Student: The target is a bacterial type II toxin-antitoxin system RelE/ParE family toxin: MSLAIQKAEFFKQDYATRFAWYVDEAGPEVARRFQAVLDKSLNKLATRPDLGRPRHFRNPRLQGLRSLPVERPFNKLLIFYRADTELLHAVRLIHGARDLPRRLAEPPATE

The starting minibinder is: DEEEEEDLEELEEEELDRAAREIAAAARRRPESWEDFRRAIREMMASTKNPRIARYFEGFLRWLDDR

Structure prediction before any mutation:
């Protein structure tokens, strides 16, 4: 059974920022490939929402999150999501690095 | 003609690359709202005469709208 995918507004902003970054840093072909691979990763999660690693952050607003790397070659990016019986909720798309609890609580870096 | 097909494929790739750069530029312009960003992409979609490029923009918009 495949869950319906719902993307949070911050997830969409994370995505647009990263897409533009790939256009600048790696070229538009890589950015288009990133788009396709991310969509594939989300569809996989919609079929198997338990694939992601449970995250246990202290911040109450970050409870219940799971994370899964985007598929190669974009696997430095983590999809943060929650799932229930009907929906896969894509919450954030963040480059894996230190200080994830703070970065997850911040708005996307669009400034 | 194989040579003609290869030329058409190369031109299509260049148009797809341009479309991606236009989306990136729209994202960098810091639209006031996500609706302003979506509107810019709808305008790009409406202005292209290449149906494959129009489908690329449509797919991008549909993905953003969760539909």

Tutor: All the structures and binding effects here are computed predictions, not laboratory measurements.

Student: What does D17E+L64I do? Binder D17 rests on target P28 and forms a salt bridge with R32, while binder L64 packs and hydrogen-bonds through the backbone with target K12.

Tutor: The variant ranks lower, with no reliable placement on the target. Both changes keep the chemistry but alter the shape, and either could be responsible.

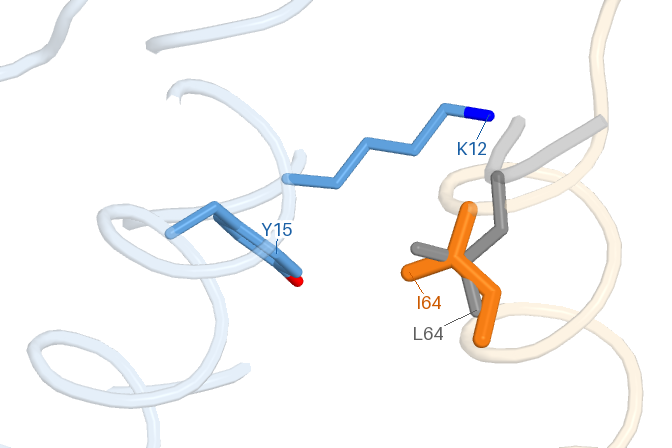
L64I near target K12 and Y15, with the old side chain gray, the new one orange and target residues blue. Each close-up shows one of several predicted models, with close polar atoms joined by dashes; the description keeps to bonds found in a majority of the models.

Student: What about L64D alone, putting an acid against target K12?

Tutor: Predicted affinity is about unchanged, so the baseline stays. D64 packs on K12 and forms a salt bridge with it, perhaps just offsetting the cost of shielding a charge from water.

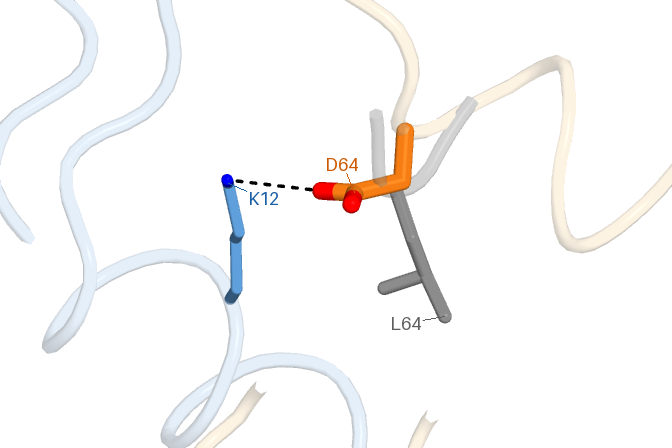
L64D beside target K12.

Student: And L64A, trimming that same leucine on target K12?

Tutor: Predicted affinity increases greatly, and this becomes the baseline. A64 only grazes target K7 and K12, but binder D65 gains a salt bridge with K12. Binder W34 gains a backbone hydrogen bond to target E9 and leaves Q13. A small, helix-friendly residue may let its neighbours settle better.

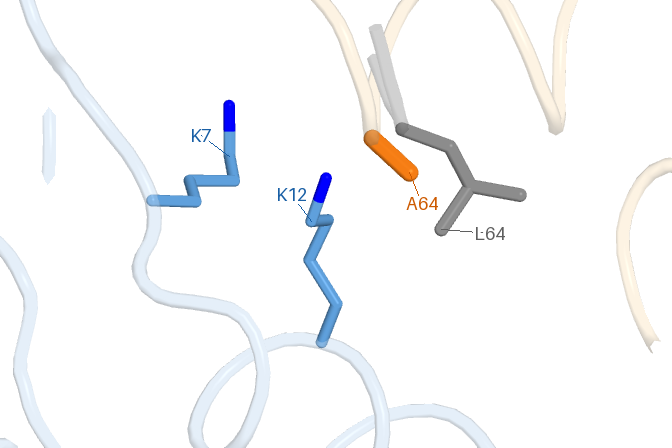
L64A with target K7 and K12.

Student: How does A27L fare? That first-helix alanine lies against target A16.

Tutor: It scores far below the baseline, and the binding arrangement becomes uncertain. Leucine probably needs more room than this spot offers.

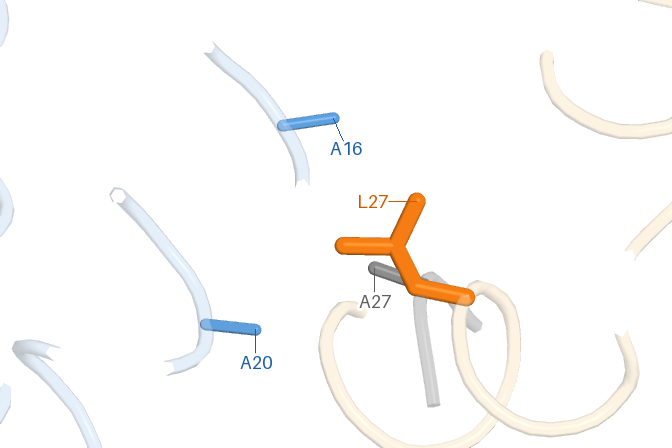
A27L facing target A16 and A20.

Student: In I23R+W34M, the isoleucine packs on target F19, and the tryptophan contacts target E9 and K12. What happens?

Tutor: The modelled interface deteriorates badly, leaving no dependable pose. A charge beside F19 or the loss of a broad ring could each be costly.

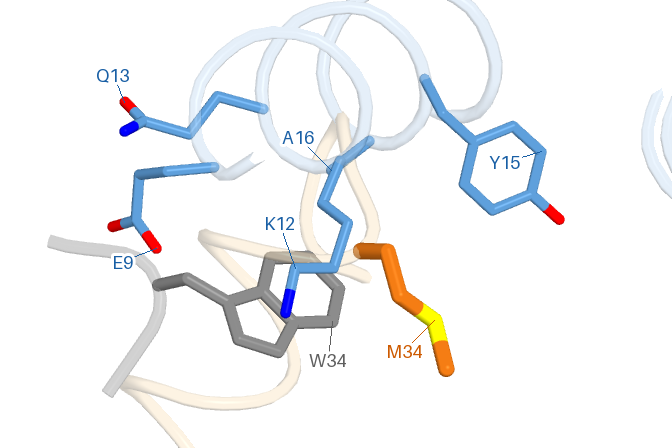
W34M, with the variant overlaid on the earlier pose, near target E9, K12, Q13, Y15 and A16.

Student: E35H replaces a second-helix glutamate that only brushes target E9. Does that matter?

Tutor: The variant ranks lower. H35 makes no lasting contact with the target, and the contacts don't explain the drop.

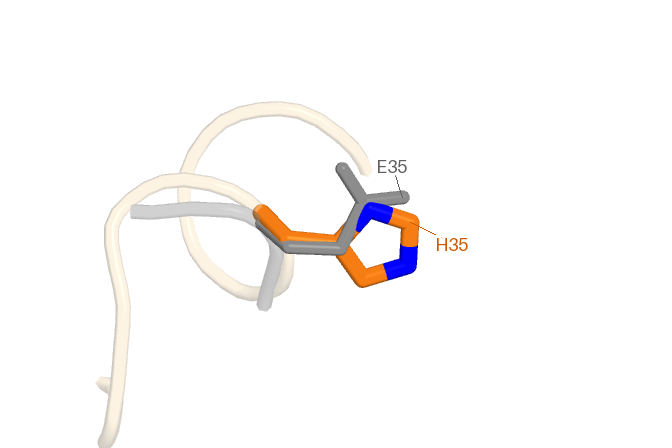
E35H, with no target residue near enough to draw.

Student: What of F60Y+R67Y? Binder F60 packs on target Y15 and F19, and the terminal R67 skims target I5.

Tutor: The pair is expected to reduce affinity sharply, and no convincing complex emerges. F60 has the closer contacts, making it the likelier cause, but this variant cannot separate them.

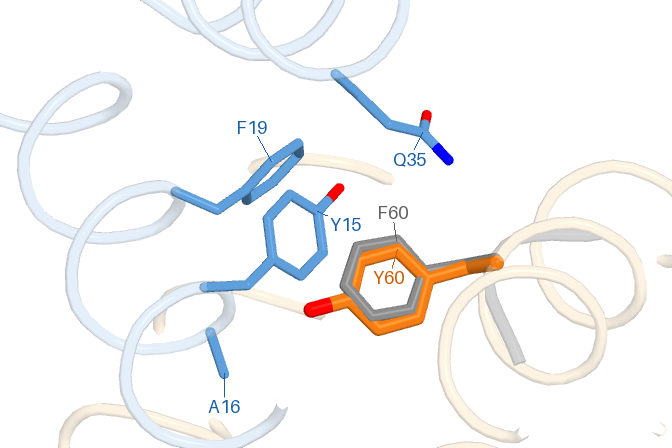
F60Y among target Y15, A16, F19 and Q35.

Student: How about R21D+A64D? Binder R21 leans on target P28, and A64 lightly touches target K7 and K12.

Tutor: It ranks much lower, without a trustworthy pose. Aspartate at 64 only matched the original leucine, so giving up alanine could explain the loss whatever R21D does.

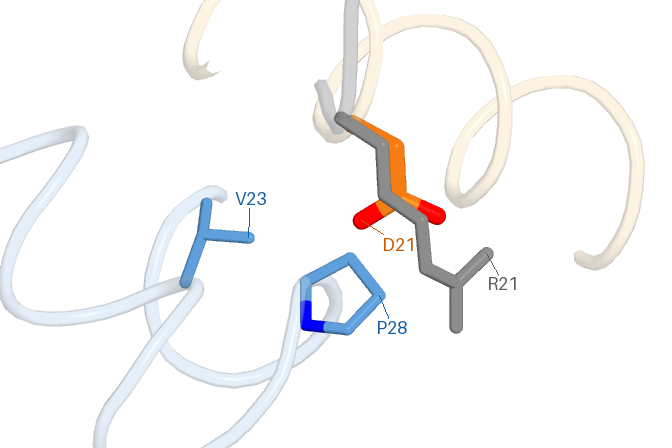
R21D near target V23 and P28.

Student: And R30Q+F60L? The binder's loop arginine packs on target T110 and hydrogen-bonds to its backbone, while F60 sits on target Y15 and F19.

Tutor: Predicted affinity decreases steeply. Q30 has no stable target contact, and L60 touches target Q35 in place of the two rings, though binder F37 picks up Y15. Lost aromatic packing is a plausible cause, but so is the lost loop contact.

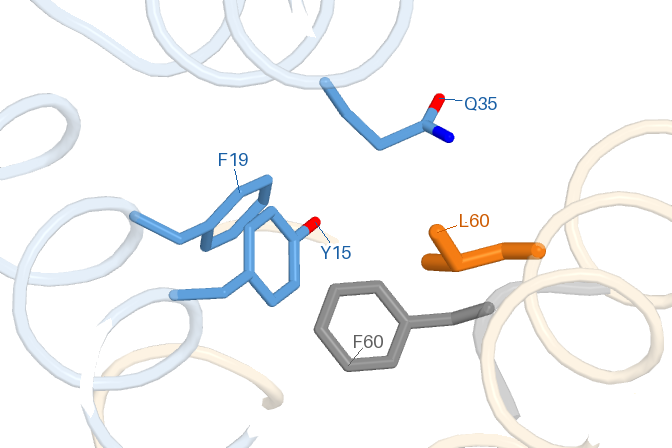
F60L with target Y15, F19 and Q35.

Student: What does D65S do to a baseline where D65 pairs with target K12?

Tutor: The variant scores well below it, and its placement is unreliable. Serine cannot form a salt bridge, which suggests the charge matters.

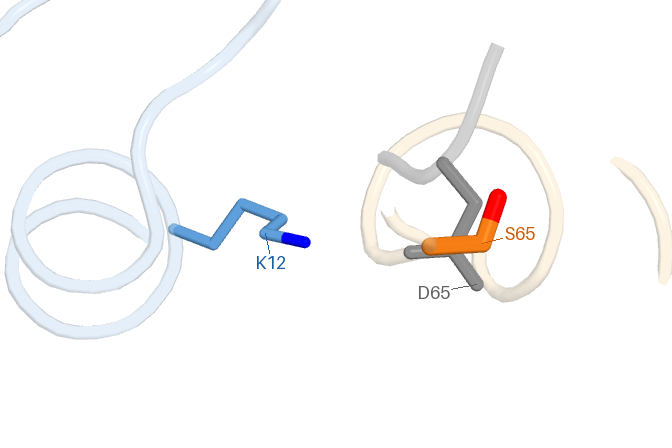
D65S beside target K12.

Student: What about F60Y by itself, adding a hydroxyl to the ring on target Y15 and F19?

Tutor: That is enough for a large fall in predicted affinity. Y60 still packs on both, but binder W34 loses its hydrogen bond to target E9, and D65 its bridge to K12. The hydroxyl may fit poorly in this nonpolar spot and nudge the binder aside.

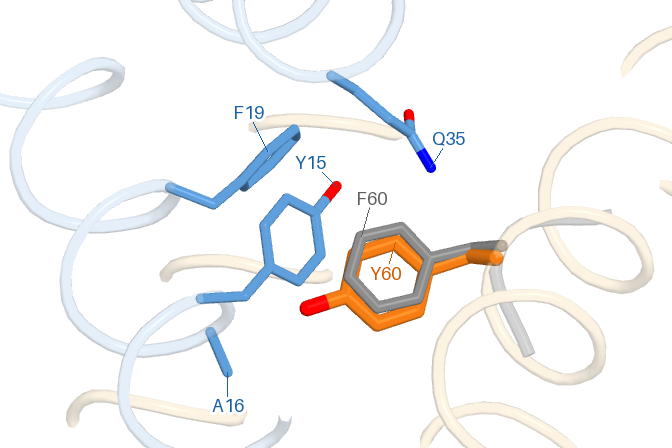
F60Y alone, near target Y15, A16, F19 and Q35.

Student: And D65Y, offering target K12 a ring in place of its acidic partner?

Tutor: The modelled interface deteriorates severely. Y65 finds no consistent target contact. Small and large neutral replacements both lose ground, pointing again to the negative charge.

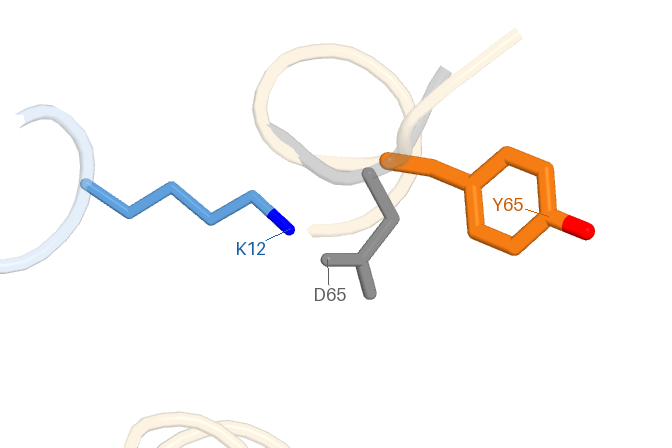
D65Y beside target K12.

Student: S33D changes a loop serine just before the second helix, faintly touching target E9. What follows?

Tutor: It ranks far lower. D33 holds no target contact. Binder Y56 gains a hydrogen bond to target Q35, but F60 leaves target F19 and the bridge from D65 to K12 goes. Repulsion from E9 may be shifting the binder.

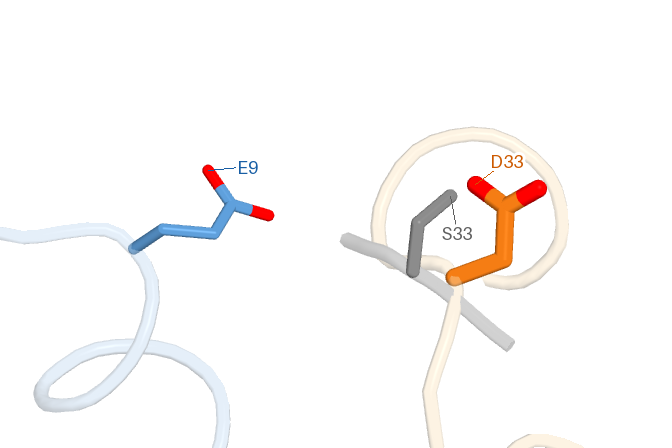
S33D near target E9.

Student: How does W34A+Y56T do? Binder W34 contacts target E9 and K12, and Y56 packs on target R32.

Tutor: It is expected to reduce affinity greatly, and the pose is left in doubt. Removing two large rings probably strips away packing surface, though their shares are unknown.

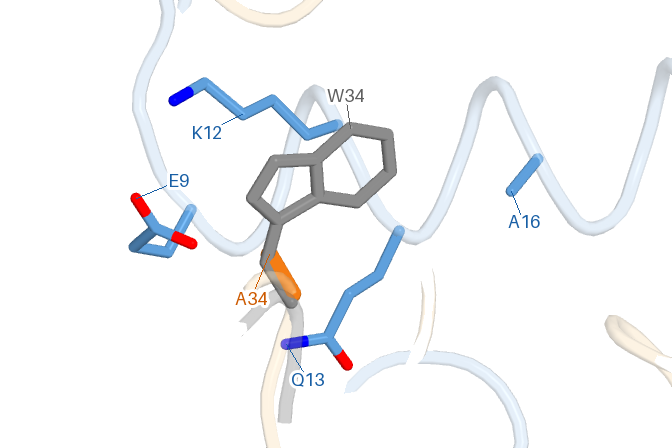
W34A with target E9, K12, Q13 and A16.

Student: What about A24W, where the alanine nestles against target A20 and V23?

Tutor: The variant scores far below the baseline. W24 reaches target A16 and F19 as well, but the binder shifts: its L16 and D17 lose target R32, and its A20 loses F19. The ring seems to wedge the helix out of place.

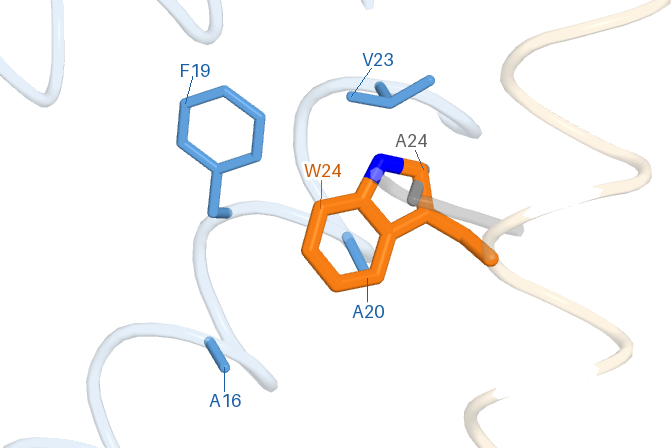
A24W against target A16, F19, A20 and V23.

Student: And D17T+A20L? Binder D17 contacts target P28 and bridges to R32, and binder A20 packs on target F19 and P28.

Tutor: Predicted affinity decreases a great deal. T17 keeps only P28. L20 keeps both partners, but binder I23 loses target F19 and W63 loses target L42. Crowding by leucine or the missing link to R32 might be to blame.

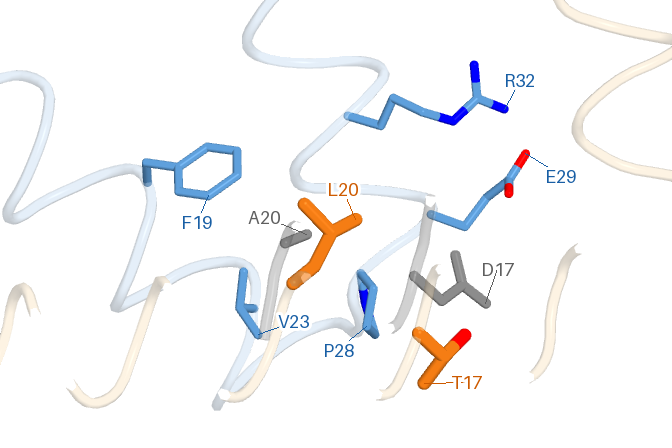
D17T+A20L near target F19, V23, P28, E29 and R32.

Student: What about D17N+R62N? Again D17 holds target P28 and R32, while binder R62 has no regular target contact.

Tutor: The modelled interface improves substantially, giving a new baseline. N17 packs on target P28 and E29 and hydrogen-bonds to R32, and binder A20 gains packing on R32. A neutral amide may keep hold of R32 without repelling E29. N62 stays off the target, but neither change is isolated, so the credit belongs to the pair.

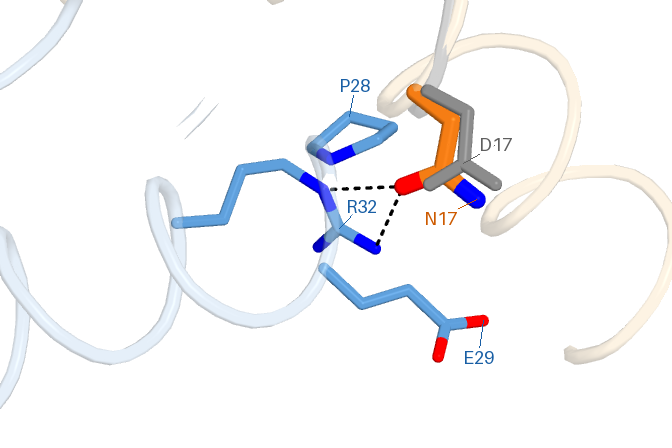
D17N with target P28, E29 and R32.

Student: R21E reverses the charge of the residue resting on target P28. What is the effect?

Tutor: It ranks about level, and the baseline stands. E21 still packs on P28, so this contact probably depends on the side chain's carbon stretch more than its charge.

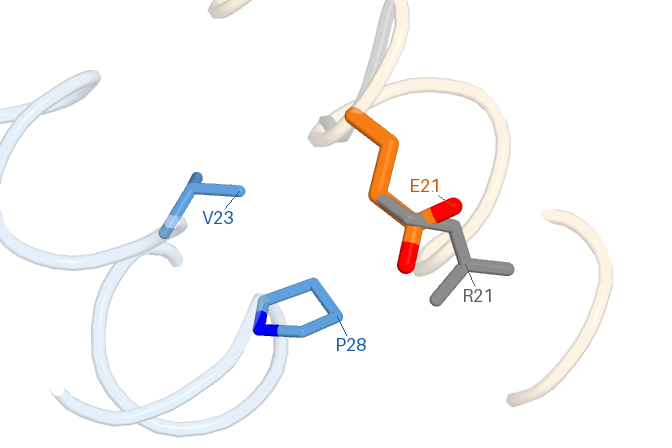
R21E near target V23 and P28.

Student: Which design is best overall?

Tutor: The one carrying D17N+R62N+L64A, which ranks far above the start and has a confidently predicted interface: DEEEEEDLEELEEEELNRAAREIAAAARRRPESWEDFRRAIREMMASTKNPRIARYFEGFLNWADDR

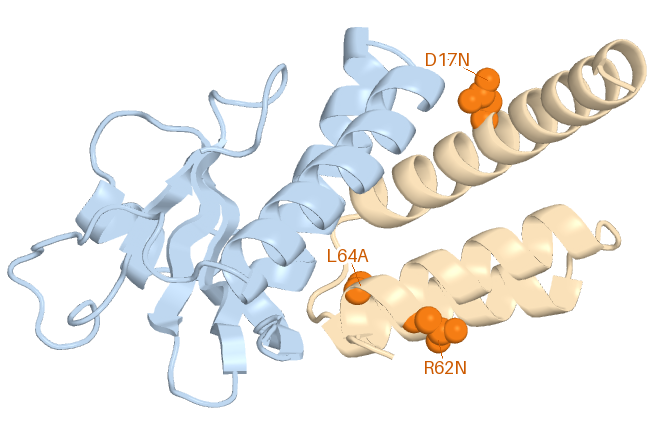
The final complex, with the target pale blue, the binder pale orange and side chains that differ from the start as orange spheres.

Student: So what does this target want from a binder?

Tutor: The predictions favor a snug nonpolar centre. Binder F60 covers target Y15 and F19, with I23 and A20 also on F19. Binder W63, never varied, packs on target K7, Y15, L38, D39 and L42 and hydrogen-bonds to K7 and D39. The rings of binder W34 and Y56 lie on target K12 and R32 respectively, though they were only changed in pairs.

Around that centre, the predictions favor an acid at binder 65 for target K12, with D66 pairing with target K7 and E13 with target R32. Asparagine at 17, seen only with N62, suits the spot between target E29 and R32. Binder positions 24, 27 and 64 do best as alanine among the residues tried, while 21 accepts arginine or glutamate.

They disfavor bulk at those alanines, a hydroxyl on F60, a neutral residue at 65, histidine at 35, and an acid at 33 beside target E9.